# Editing an antibody against the acetyltransferase EpsM

The target was EpsM from Bacteroidota, possibly a single domain of it: MILYGASGHCKSVIDIAESISEEITRIYDDNPKVEAVCHIPVQKFLTEPSNAYEPWIVSIGNNRNRRKIAEKLTQNFGLLIHRTASVSSWSTVGDGTVIMANVVINTCTSIGKHCIINSGAVIEHDCQIEDFAHISPNASLAGGVTVGEGTHIGIGACVLPEIKIGKWVTIGAGAVIIKDVADGAVVVGNPGRIIG

The starting binder was an antibody Fv: VH: QVQLVQSGAEVKKPGSSVKVSCKASGYTFTDHDIHWVRQAPGQGLEWMGIIEPGDDWTYYNQRFKGRVTITADESTSTAYMELSSLRSEDTAVYYCARMANNKGDFDYWGQGTLVTVSS VL: DIVMTQTPLSLSVTPGQPASISCRSSQSLRLSDGDYALHWYLQKPGQSPQLLIYKASNRASGVPDRFSGSGSGTDFTLKISRVEAEDVGVYYCMQVLKYPLTFGQGTKLEIK

Co-folded model of the target and the binder:
């Protein structure tokens, strides 16, 4: 498996791969600042390699940058689910997504492409998580929640049942979301309040 | 026309090394990866490793890591496979093969090079 | 490593009769576009291997239409609708999803 992005998030992605005995053969970066990450060589990205089938993961934490890179690649994208994650067989997970340790994804939930479902997050039944979303560590989504494309749910945030969160929203750490959130909003606090 | 022409047959003693060449013609050498595959007498095919000639990236089958080295010379459009610490079990025909860019298959193969390891 | 298992390892066929070769992988070979990272090769006696089928079901250029590939996930089949004398050789499946690339053991096809 090939990684694109040599940041700190890359280390977490390598840890998932190791948990399931998935080998990472090389890491690309546009501007490499290190020669290796976890002993895996880092190369400057110039052109796509000719192996059409080896799967890729875009290991970039920033949602907009991850989308930009994923859209320019014409590669086969993989899927990484940590061995300790509990993912219902009735749920779906899109290509390019990474699911960290101790995540719980309940029945009938849909996870999009190139998402980050971070350590210990709990996503209840019948949720819809759109492409490029990041559900931060220990965030909890109740049943029937929708999270729009590119939205970032902050560390330890909680979302009540049936809440619709728009696209490119930022939910602050520890926020308690009790009402629908429009596209592009920044919400903090308990209860959640729009601040931008 | 695409061709991969390999060096001639070799007879080697145990513990020595062999270096097989694969000269490519009929295409831009750096546009395609070169793979090495071997076949022991009466046996199946075994993938040894890959080189991307443009950036010299290599990956080796762990069964050979430490004994196999794959290189490429862009100026002569030639790939090389070197296998060290030869054993009698390394007696095989060694092939180079070109990978097609958009299908991931070996579309052209060299004629094969017999390497015989005997005491 | 992805283990590729072929059955049968040997096949003896009367000319004009069908033949079928099975290949199983130890894990799914599915690609994001719905195709499969599996190819079939024929090695005729004394020759280098040649491509027959790519991405499980697509015939390579110049391959007769009596050859067909099918399958999904981990189970793949090469079929020859009517075996001819020129089809003698060893058939290999190969996965190209992950390094190391791996072949099946081969299936030797002979004419009765």
């Amino acid at each position: 498996m090939i990684l694109y992005g040599a940041s700190g998030h890359c280390k977490s992605v390598i840890d998932i791969a190791e948990s399931i005995s998935e080998e990472i053969t090389r890491i690309y970066d546009d501007n490499p600042k290190v020669e290796a990450v976890c002993h895996i060589p880092v190369q400057k990205f110039l052109t796509e390699p000719s192996n059409a089938y080896e799967p890729w993961i875009v290991s970039i934490g920033n949602n907009r940058n991850r989308r930009k890179i994923a859209e320019k690649l014409t590669q086969n994208f993989g899927l990484l689910i940590h061995r300790t994650a509990s993912v219902s067989s009735w749920s779906t997970v899109g290509d390019g997504t990474v699911i960290m340790a101790n995540v719980v994804i309940n029945t009938c939930t849909s996870i999009g492409k190139h998402c980050i479902i971070n350590s210990g997050a709990v996503i209840e039944h019948d949720c819809q998580i759109e492409d490029f979303a990041h559900i931060s560590p220990n965030a909890s989504l109740a049943g029937g929640v929708t999270v729009g494309e590119g939205t970032h749910i902050g560390i330890g945030a909680c979302v009540l049942p049936e809440i619709k969160i728009g696209k490119w929203v930022t939910i602050g750490a520890g926020a308690v979301i009790i009402k629908d959130v429009a596209d592009g909003a920044v919400v903090v606090g308990n209860p959640g309040r729009i601040i931008g | 026309q695409v061709q991969l022409v390999q060096s001639g047959a070799e007879v080697k003693k145990p513990g020595s090394s062999v270096k097989v060449s694969c000269k490519a013609s009929g295409y831009t050498f750096t546009d395609h990866d070169i793979h090495w595959v071997r076949q022991a007498p009466g046996q199946g095919l075994e993938w040894m490793g890959i080189i991307e000639p443009g950036d010299d990236w290599t990956y080796y089958n762990q069964r050979f890591k430490g004994r196999v080295t794959i290189t490429a010379d862009e100026s002569t459009s030639t790939a090389y496979m070197e296998l060290s610490s030869l054993r009698s079990e390394d007696t095989a025909v060694y092939y180079c093969a070109r990978m097609a860019n958009n299908k991931g298959d070996f579309d052209y193969w060299g004629q094969g090079t017999l390497v015989t390891v005997s005491s | 490593d992805i283990v590729m298992t072929q059955t049968p390892l040997s096949l003896s066929v009367t000319p004009g009769q069908p033949a079928s070769i099975s290949c199983r992988s130890s894990q799914s070979l599915r690609l994001s576009d719905g195709d499969y990272a599996l190819h079939w090769y024929l090695q005729k006696p004394g020759q280098s291997p040649q491509l027959l089928i790519y991405k499980a079901s697509n015939r390579a250029s110049g391959v007769p239409d009596r050859f067909s590939g099918s399958g999904s996930g981990t189970d793949f089949t090469l079929k020859i609708s009517r075996v001819e004398a020129e089809d003698v050789g060893v058939y290999y499946c190969m996965q190209v999803l992950k390094y190391p690339l791996t072949f099946g053991q081969g299936t030797k096809l002979e004419i009765k």

The target site consisted mostly of loops, including Thr47 to Pro55 and Thr74 to Phe77, with Arg26, Tyr28 and Gln43 on strands. Numbering runs sequentially along each chain, not by an antibody scheme, and antibody residues are marked VH or VL. All structures and binding outcomes here were computed, and none was measured.

## CDR-L3, CDR-L1 and CDR-H3

The first mutant, VL p.Val96Ala in CDR-L3, was predicted to bind worse than the start. The edit trimmed a hydrophobic side chain, but neither design could be placed reliably on the target, so contacts offered no explanation.

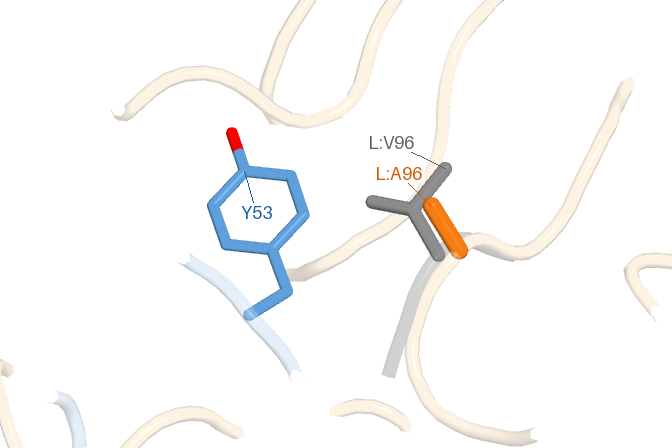
VL p.Val96Ala with target Tyr53, showing the old side chain in gray, the new one in orange and the target in blue. Only one of the repeated predictions is pictured each time, with dashes for its possible hydrogen bonds; the text counts only contacts that most of the models share.

With VH p.Lys103Ser in CDR-H3 and VL p.Leu31His in CDR-L1, predicted affinity fell. A positive charge and an aliphatic side chain were removed together, and the binding geometry stayed uncertain. The starting sequence was retained.

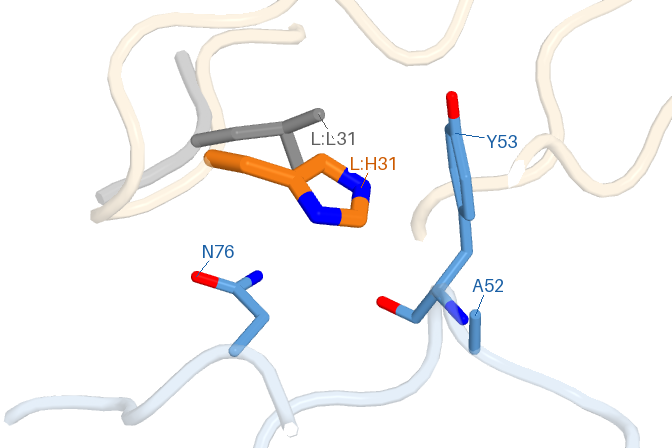
VL p.Leu31His with target Ala52, Tyr53 and Asn76.

## CDR-H2 and target Arg26

The next mutant combined VH p.Gly54His and VH p.Trp57Phe, both in CDR-H2, and was predicted to bind better. A defined pose emerged, with VH His54 against target Pro49 and VH Phe57 against target Arg26. Flat rings suit both proline and arginine, and phenylalanine may have fitted more easily than tryptophan, although neither edit was tested alone. This became the best design so far.

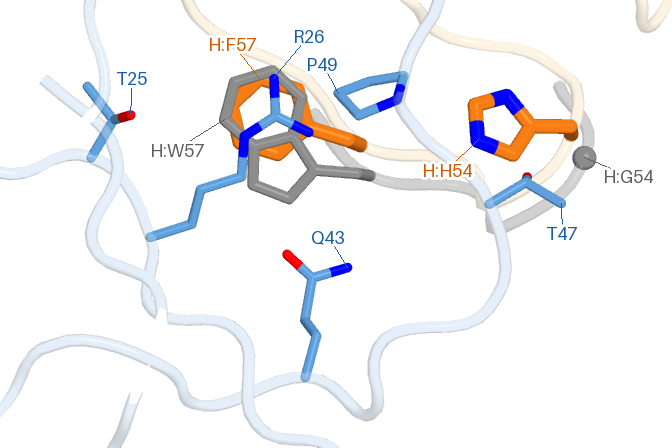
VH p.Gly54His and VH p.Trp57Phe with target Thr25, Arg26, Gln43, Thr47 and Pro49.

Adding VH p.Phe57Tyr and the CDR-H3 edit VH p.Asn102Trp made predicted affinity fall sharply. Previously, VH Phe57 had rested on target Arg26, while VH Asn102 had only grazed target Ala52 and Tyr53. The mutant had no dependable pose, perhaps because the extra hydroxyl or the bulky indole could not be accommodated.

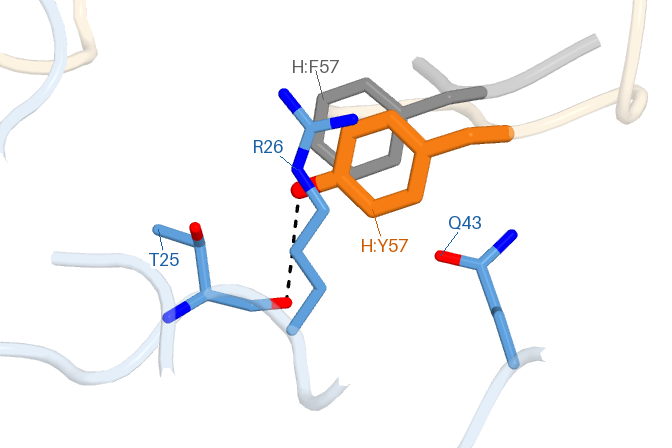
VH p.Phe57Tyr with target Thr25, Arg26 and Gln43.

## Around target Ser50 to Glu54

For VL p.Leu31Ile and VL p.His39Val in CDR-L1, together with VL p.Tyr99His in CDR-L3, the predicted effect was negative. In the best design so far, VL Leu31 lay against target Tyr53 and Asn76, and VL His39 brushed the same tyrosine. VL Tyr99 hydrogen-bonded to target Asn51 and leaned on target Glu54. The mutant's placement was uncertain, and no single edit could be blamed.

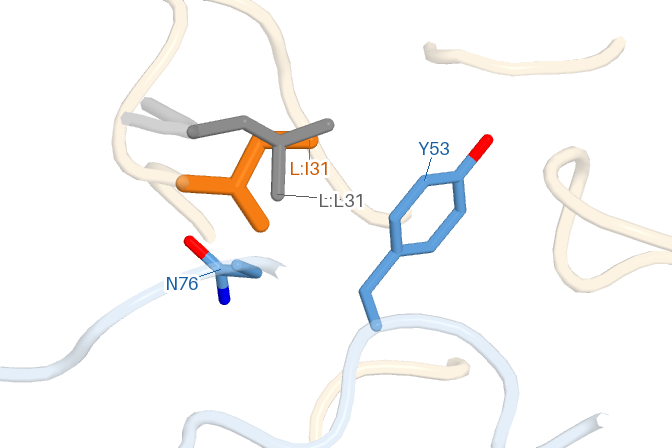
VL p.Leu31Ile with target Tyr53 and Asn76.

A mutant carrying VH p.His54Asn and VL p.Tyr99Thr was far less likely to bind, by the model. Smaller polar groups replaced the rings that had met target Pro49, Asn51 and Glu54. Lost reach and packing were plausible causes, but no reliable pose was available to check this.

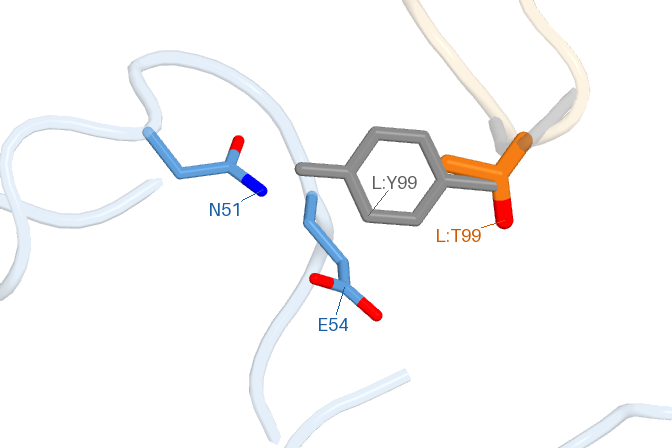
VL p.Tyr99Thr, overlaid on the earlier design's pose, with target Asn51 and Glu54.

Pairing VH p.Asp33Met in CDR-H1 with VL p.Lys98Asn in CDR-L3 was expected to reduce affinity greatly. VH Asp33 had hydrogen-bonded to target Ser50 and the backbone of target Asn51, and VL Lys98 had formed a salt bridge with target Glu22. Methionine is a poor hydrogen-bond partner and asparagine is uncharged, so either edit might explain why the pose became unclear.

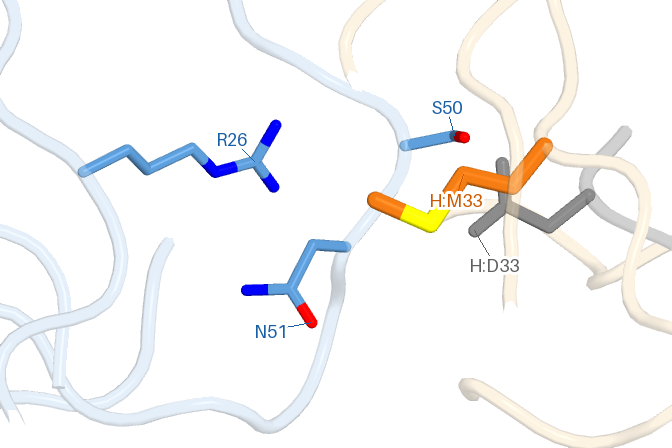
VH p.Asp33Met with target Arg26, Ser50 and Asn51.

When VL p.Leu31His was tried alone, predicted affinity fell steeply. The leucine had nestled against target Tyr53 and Asn76, whereas the mutant could not be positioned with confidence. A flat, polar imidazole was apparently a poor substitute for that aliphatic contact. The CDR-H2 double mutant remained the best design so far.

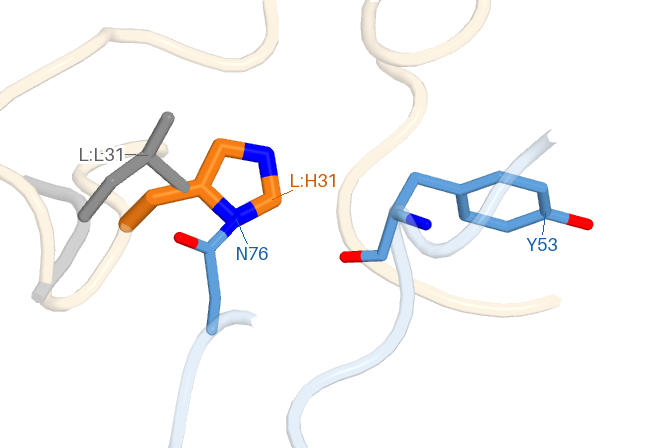
VL p.Leu31His with target Tyr53 and Asn76.

## CDR-H3 and its neighbouring loops

Combining VH p.Asn101Ser and VH p.Phe106Asp in CDR-H3 with VL p.Tyr99Arg made predicted affinity rise. VH Asn101 had scarcely met target Ser50, but the shorter serine hydrogen-bonded to it and used its own backbone to bond to target Tyr53. Elsewhere, VH Asn102 and VH Lys103 gained hydrogen bonds to the target backbone at Pro49 and Glu48, respectively, and VH Asp55 bonded to target Tyr28. In exchange, VH Asp33 lost its bond to target Ser50, and VH Lys103 its backbone bond to target Tyr53.

VH position 106 made no lasting target contact before or after. VL Arg99 traded the tyrosine's contacts for a salt bridge with target Glu54, but sat near the like charge of target Arg26. A better-seated CDR-H3 may have driven the gain, though this mutant could not separate the edits. All three were carried forward.

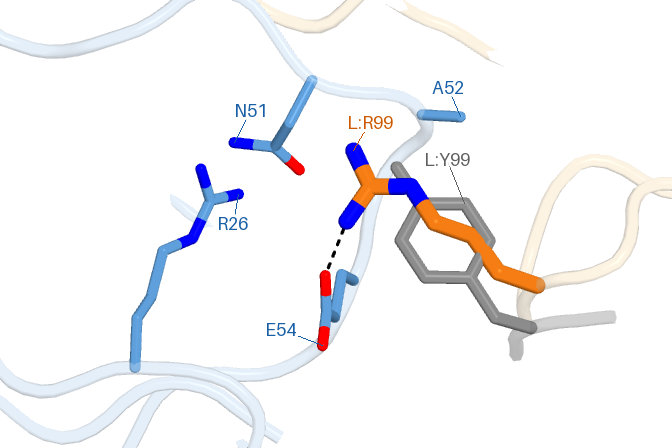
VL p.Tyr99Arg with target Arg26, Asn51, Ala52 and Glu54.

The mutant with VH p.Asp33Thr, VH p.Asn102Tyr and the CDR-L3 edit VL p.Leu97Ala was predicted to bind worse. VH Tyr102 lay against target Gln75 and Asn76, giving up the asparagine's bonds to the target backbone at Pro49 and Asn51. Packing at VH position 33 shifted from target Ser50 to Asn51, and the faint contacts of VL position 97 shrank to target Tyr53 alone. VH Tyr59 also lost its hold on target Glu23 and Thr25, and VH Ser101 its bond to target Ser50. The new packing probably did not repay the lost hydrogen bonds.

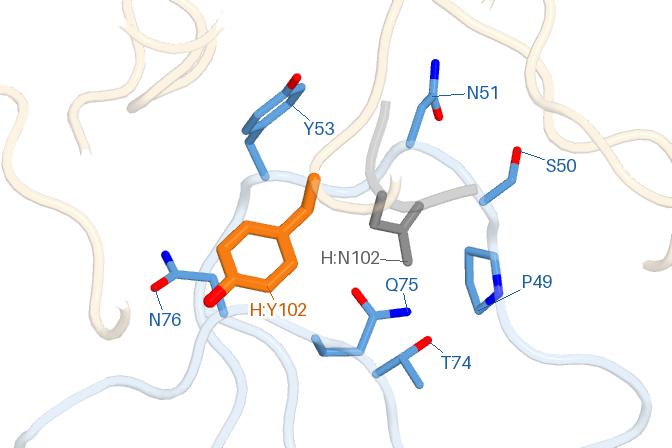
VH p.Asn102Tyr with target Pro49, Asn51, Gln75, Asn76 and their neighbours.

With VH p.Asp33Gln alone, predicted affinity was essentially unchanged. Glutamine kept the packing against target Ser50 and added a hydrogen bond to its backbone. Main-chain bonds formed between VH Asn102 and target Asn51 and between VL Val96 and target Tyr53, which VL Ala37 also contacted. However, VH Asp55 lost its bond to target Tyr28. These changes may have cancelled out, and the edit was not kept.

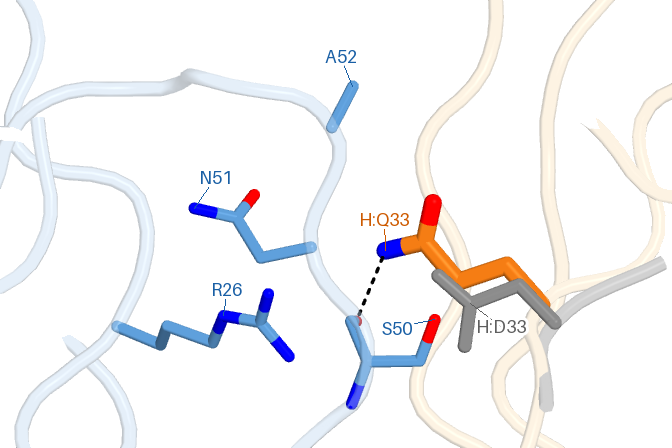
VH p.Asp33Gln with target Arg26, Ser50, Asn51 and Ala52.

## CDR-L1 and CDR-H3 beside target Tyr53

The predicted effect of VL p.Leu31Ser was strongly negative. Serine, small and polar, probably could not cover target Tyr53 and Asn76 as leucine had, and the model no longer settled on a pose.

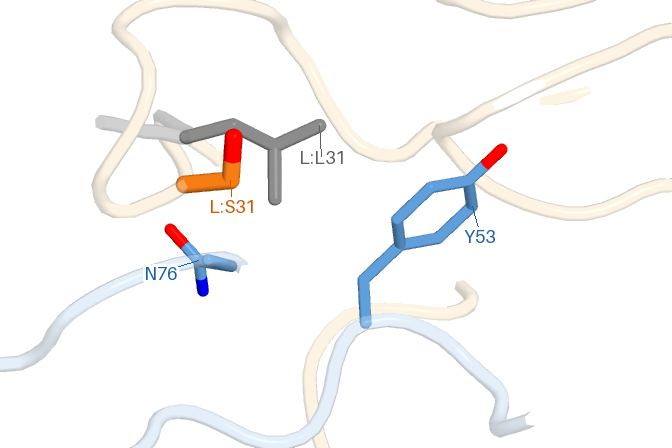
VL p.Leu31Ser, overlaid on the earlier design's pose, with target Tyr53 and Asn76.

Together, VH p.Asn102Lys and VL p.Leu31Asn gave a mutant predicted to bind far worse. The edits replaced the asparagine bonded to the target backbone at Pro49 and Asn51, and the leucine beside target Tyr53. No trustworthy pose remained. The earlier single edits suggested that losing VL Leu31 could have been enough, leaving the lysine's effect unknown.

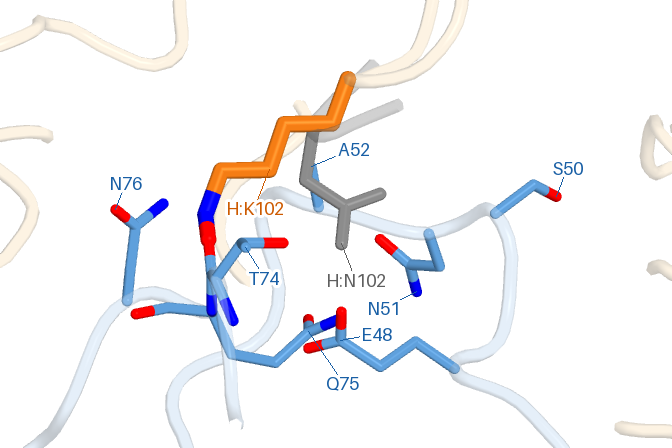
VH p.Asn102Lys with target Glu48, Ser50, Asn51, Gln75 and their neighbours.

VH p.Ser101Val was expected to reduce affinity substantially. Valine kept the backbone bond to target Tyr53 and pressed against target Asn51 and Ala52, but had no hydroxyl for target Ser50. VH Asn102 and VH Lys103 lost their bonds to the target backbone at Pro49 and Glu48, and VH Asp33 slid from target Ser50 to Asn51. A branched, nonpolar side chain seemed to disturb the surrounding polar network, and the serine stayed.

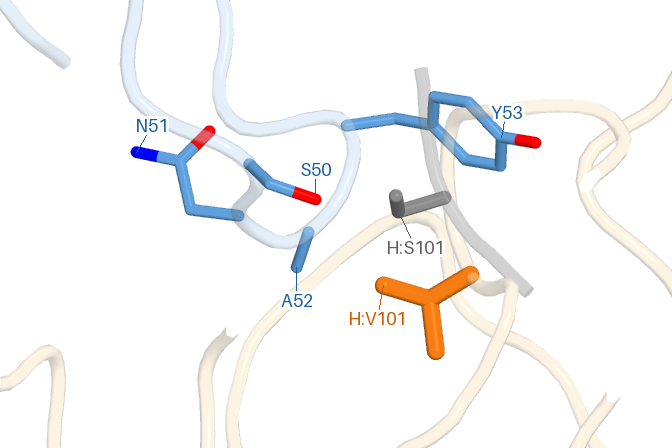
VH p.Ser101Val with target Ser50, Asn51, Ala52 and Tyr53.

## CDR-L3 and target Glu54

VL p.Arg99Tyr restored the starting residue, and predicted affinity rose. Packing against target Glu54 replaced the salt bridge, and the positive charge beside target Arg26 disappeared. Target Tyr53 gained packing from VL Ala37 and a main-chain bond with VL Val96. Relief of repulsion, with closer packing, plausibly outweighed the lost ion pair. The result also implied that the earlier triple mutant owed its gain to one or both CDR-H3 edits. The tyrosine was kept.

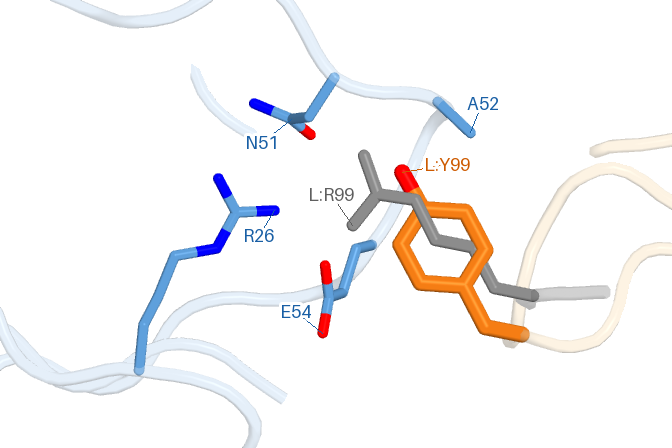
VL p.Arg99Tyr with target Arg26, Asn51, Ala52 and Glu54.

## The whole interface

That mutant was the best design overall: VH: QVQLVQSGAEVKKPGSSVKVSCKASGYTFTDHDIHWVRQAPGQGLEWMGIIEPHDDFTYYNQRFKGRVTITADESTSTAYMELSSLRSEDTAVYYCARMASNKGDDDYWGQGTLVTVSS VL: DIVMTQTPLSLSVTPGQPASISCRSSQSLRLSDGDYALHWYLQKPGQSPQLLIYKASNRASGVPDRFSGSGSGTDFTLKISRVEAEDVGVYYCMQVLKYPLTFGQGTKLEIK

It carried VH p.Gly54His, p.Trp57Phe, p.Asn101Ser and p.Phe106Asp, with the original VL. It was predicted to bind far better than the start, although confidence in the modelled interface was only moderate.

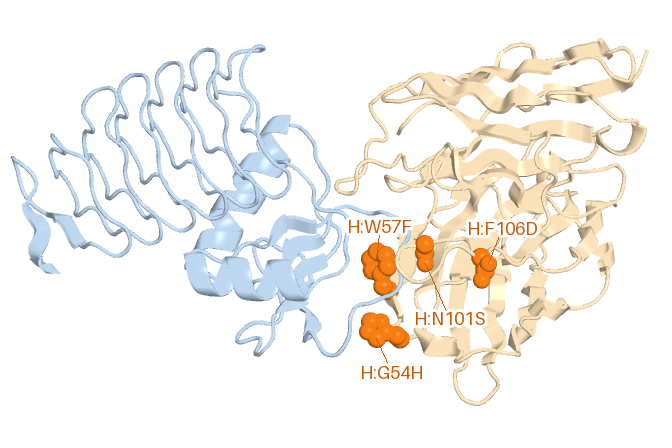
The final complex, with the target in pale blue, the binder in pale orange and side chains that differ from the start as orange spheres.

The predictions favored a polar CDR-H3 along target Glu48 to Tyr53, with a small hydroxyl-bearing residue at VH 101 and hydrogen bonds from VH Asn102 and VH Lys103 to the target backbone. Around this, they favored leucine at VL 31 against target Tyr53 and Asn76, and tyrosine at VL 99 against target Glu54. VH Phe57, on target Thr25 and Arg26, was favored jointly with VH His54. VH 33 accepted aspartate or glutamine, while the role of VH Asp106 stayed unresolved. Salt bridges joined VH Glu52, VL Arg30 and VL Lys98 to target Arg26, Asp95 and Glu22, respectively, though none was tested alone.

The predictions argued most clearly against polar replacements for VL Leu31, valine at VH 101, and arginine at VL 99 beside target Arg26. Larger residues at VH 102 also fared poorly, but were only tried alongside other edits.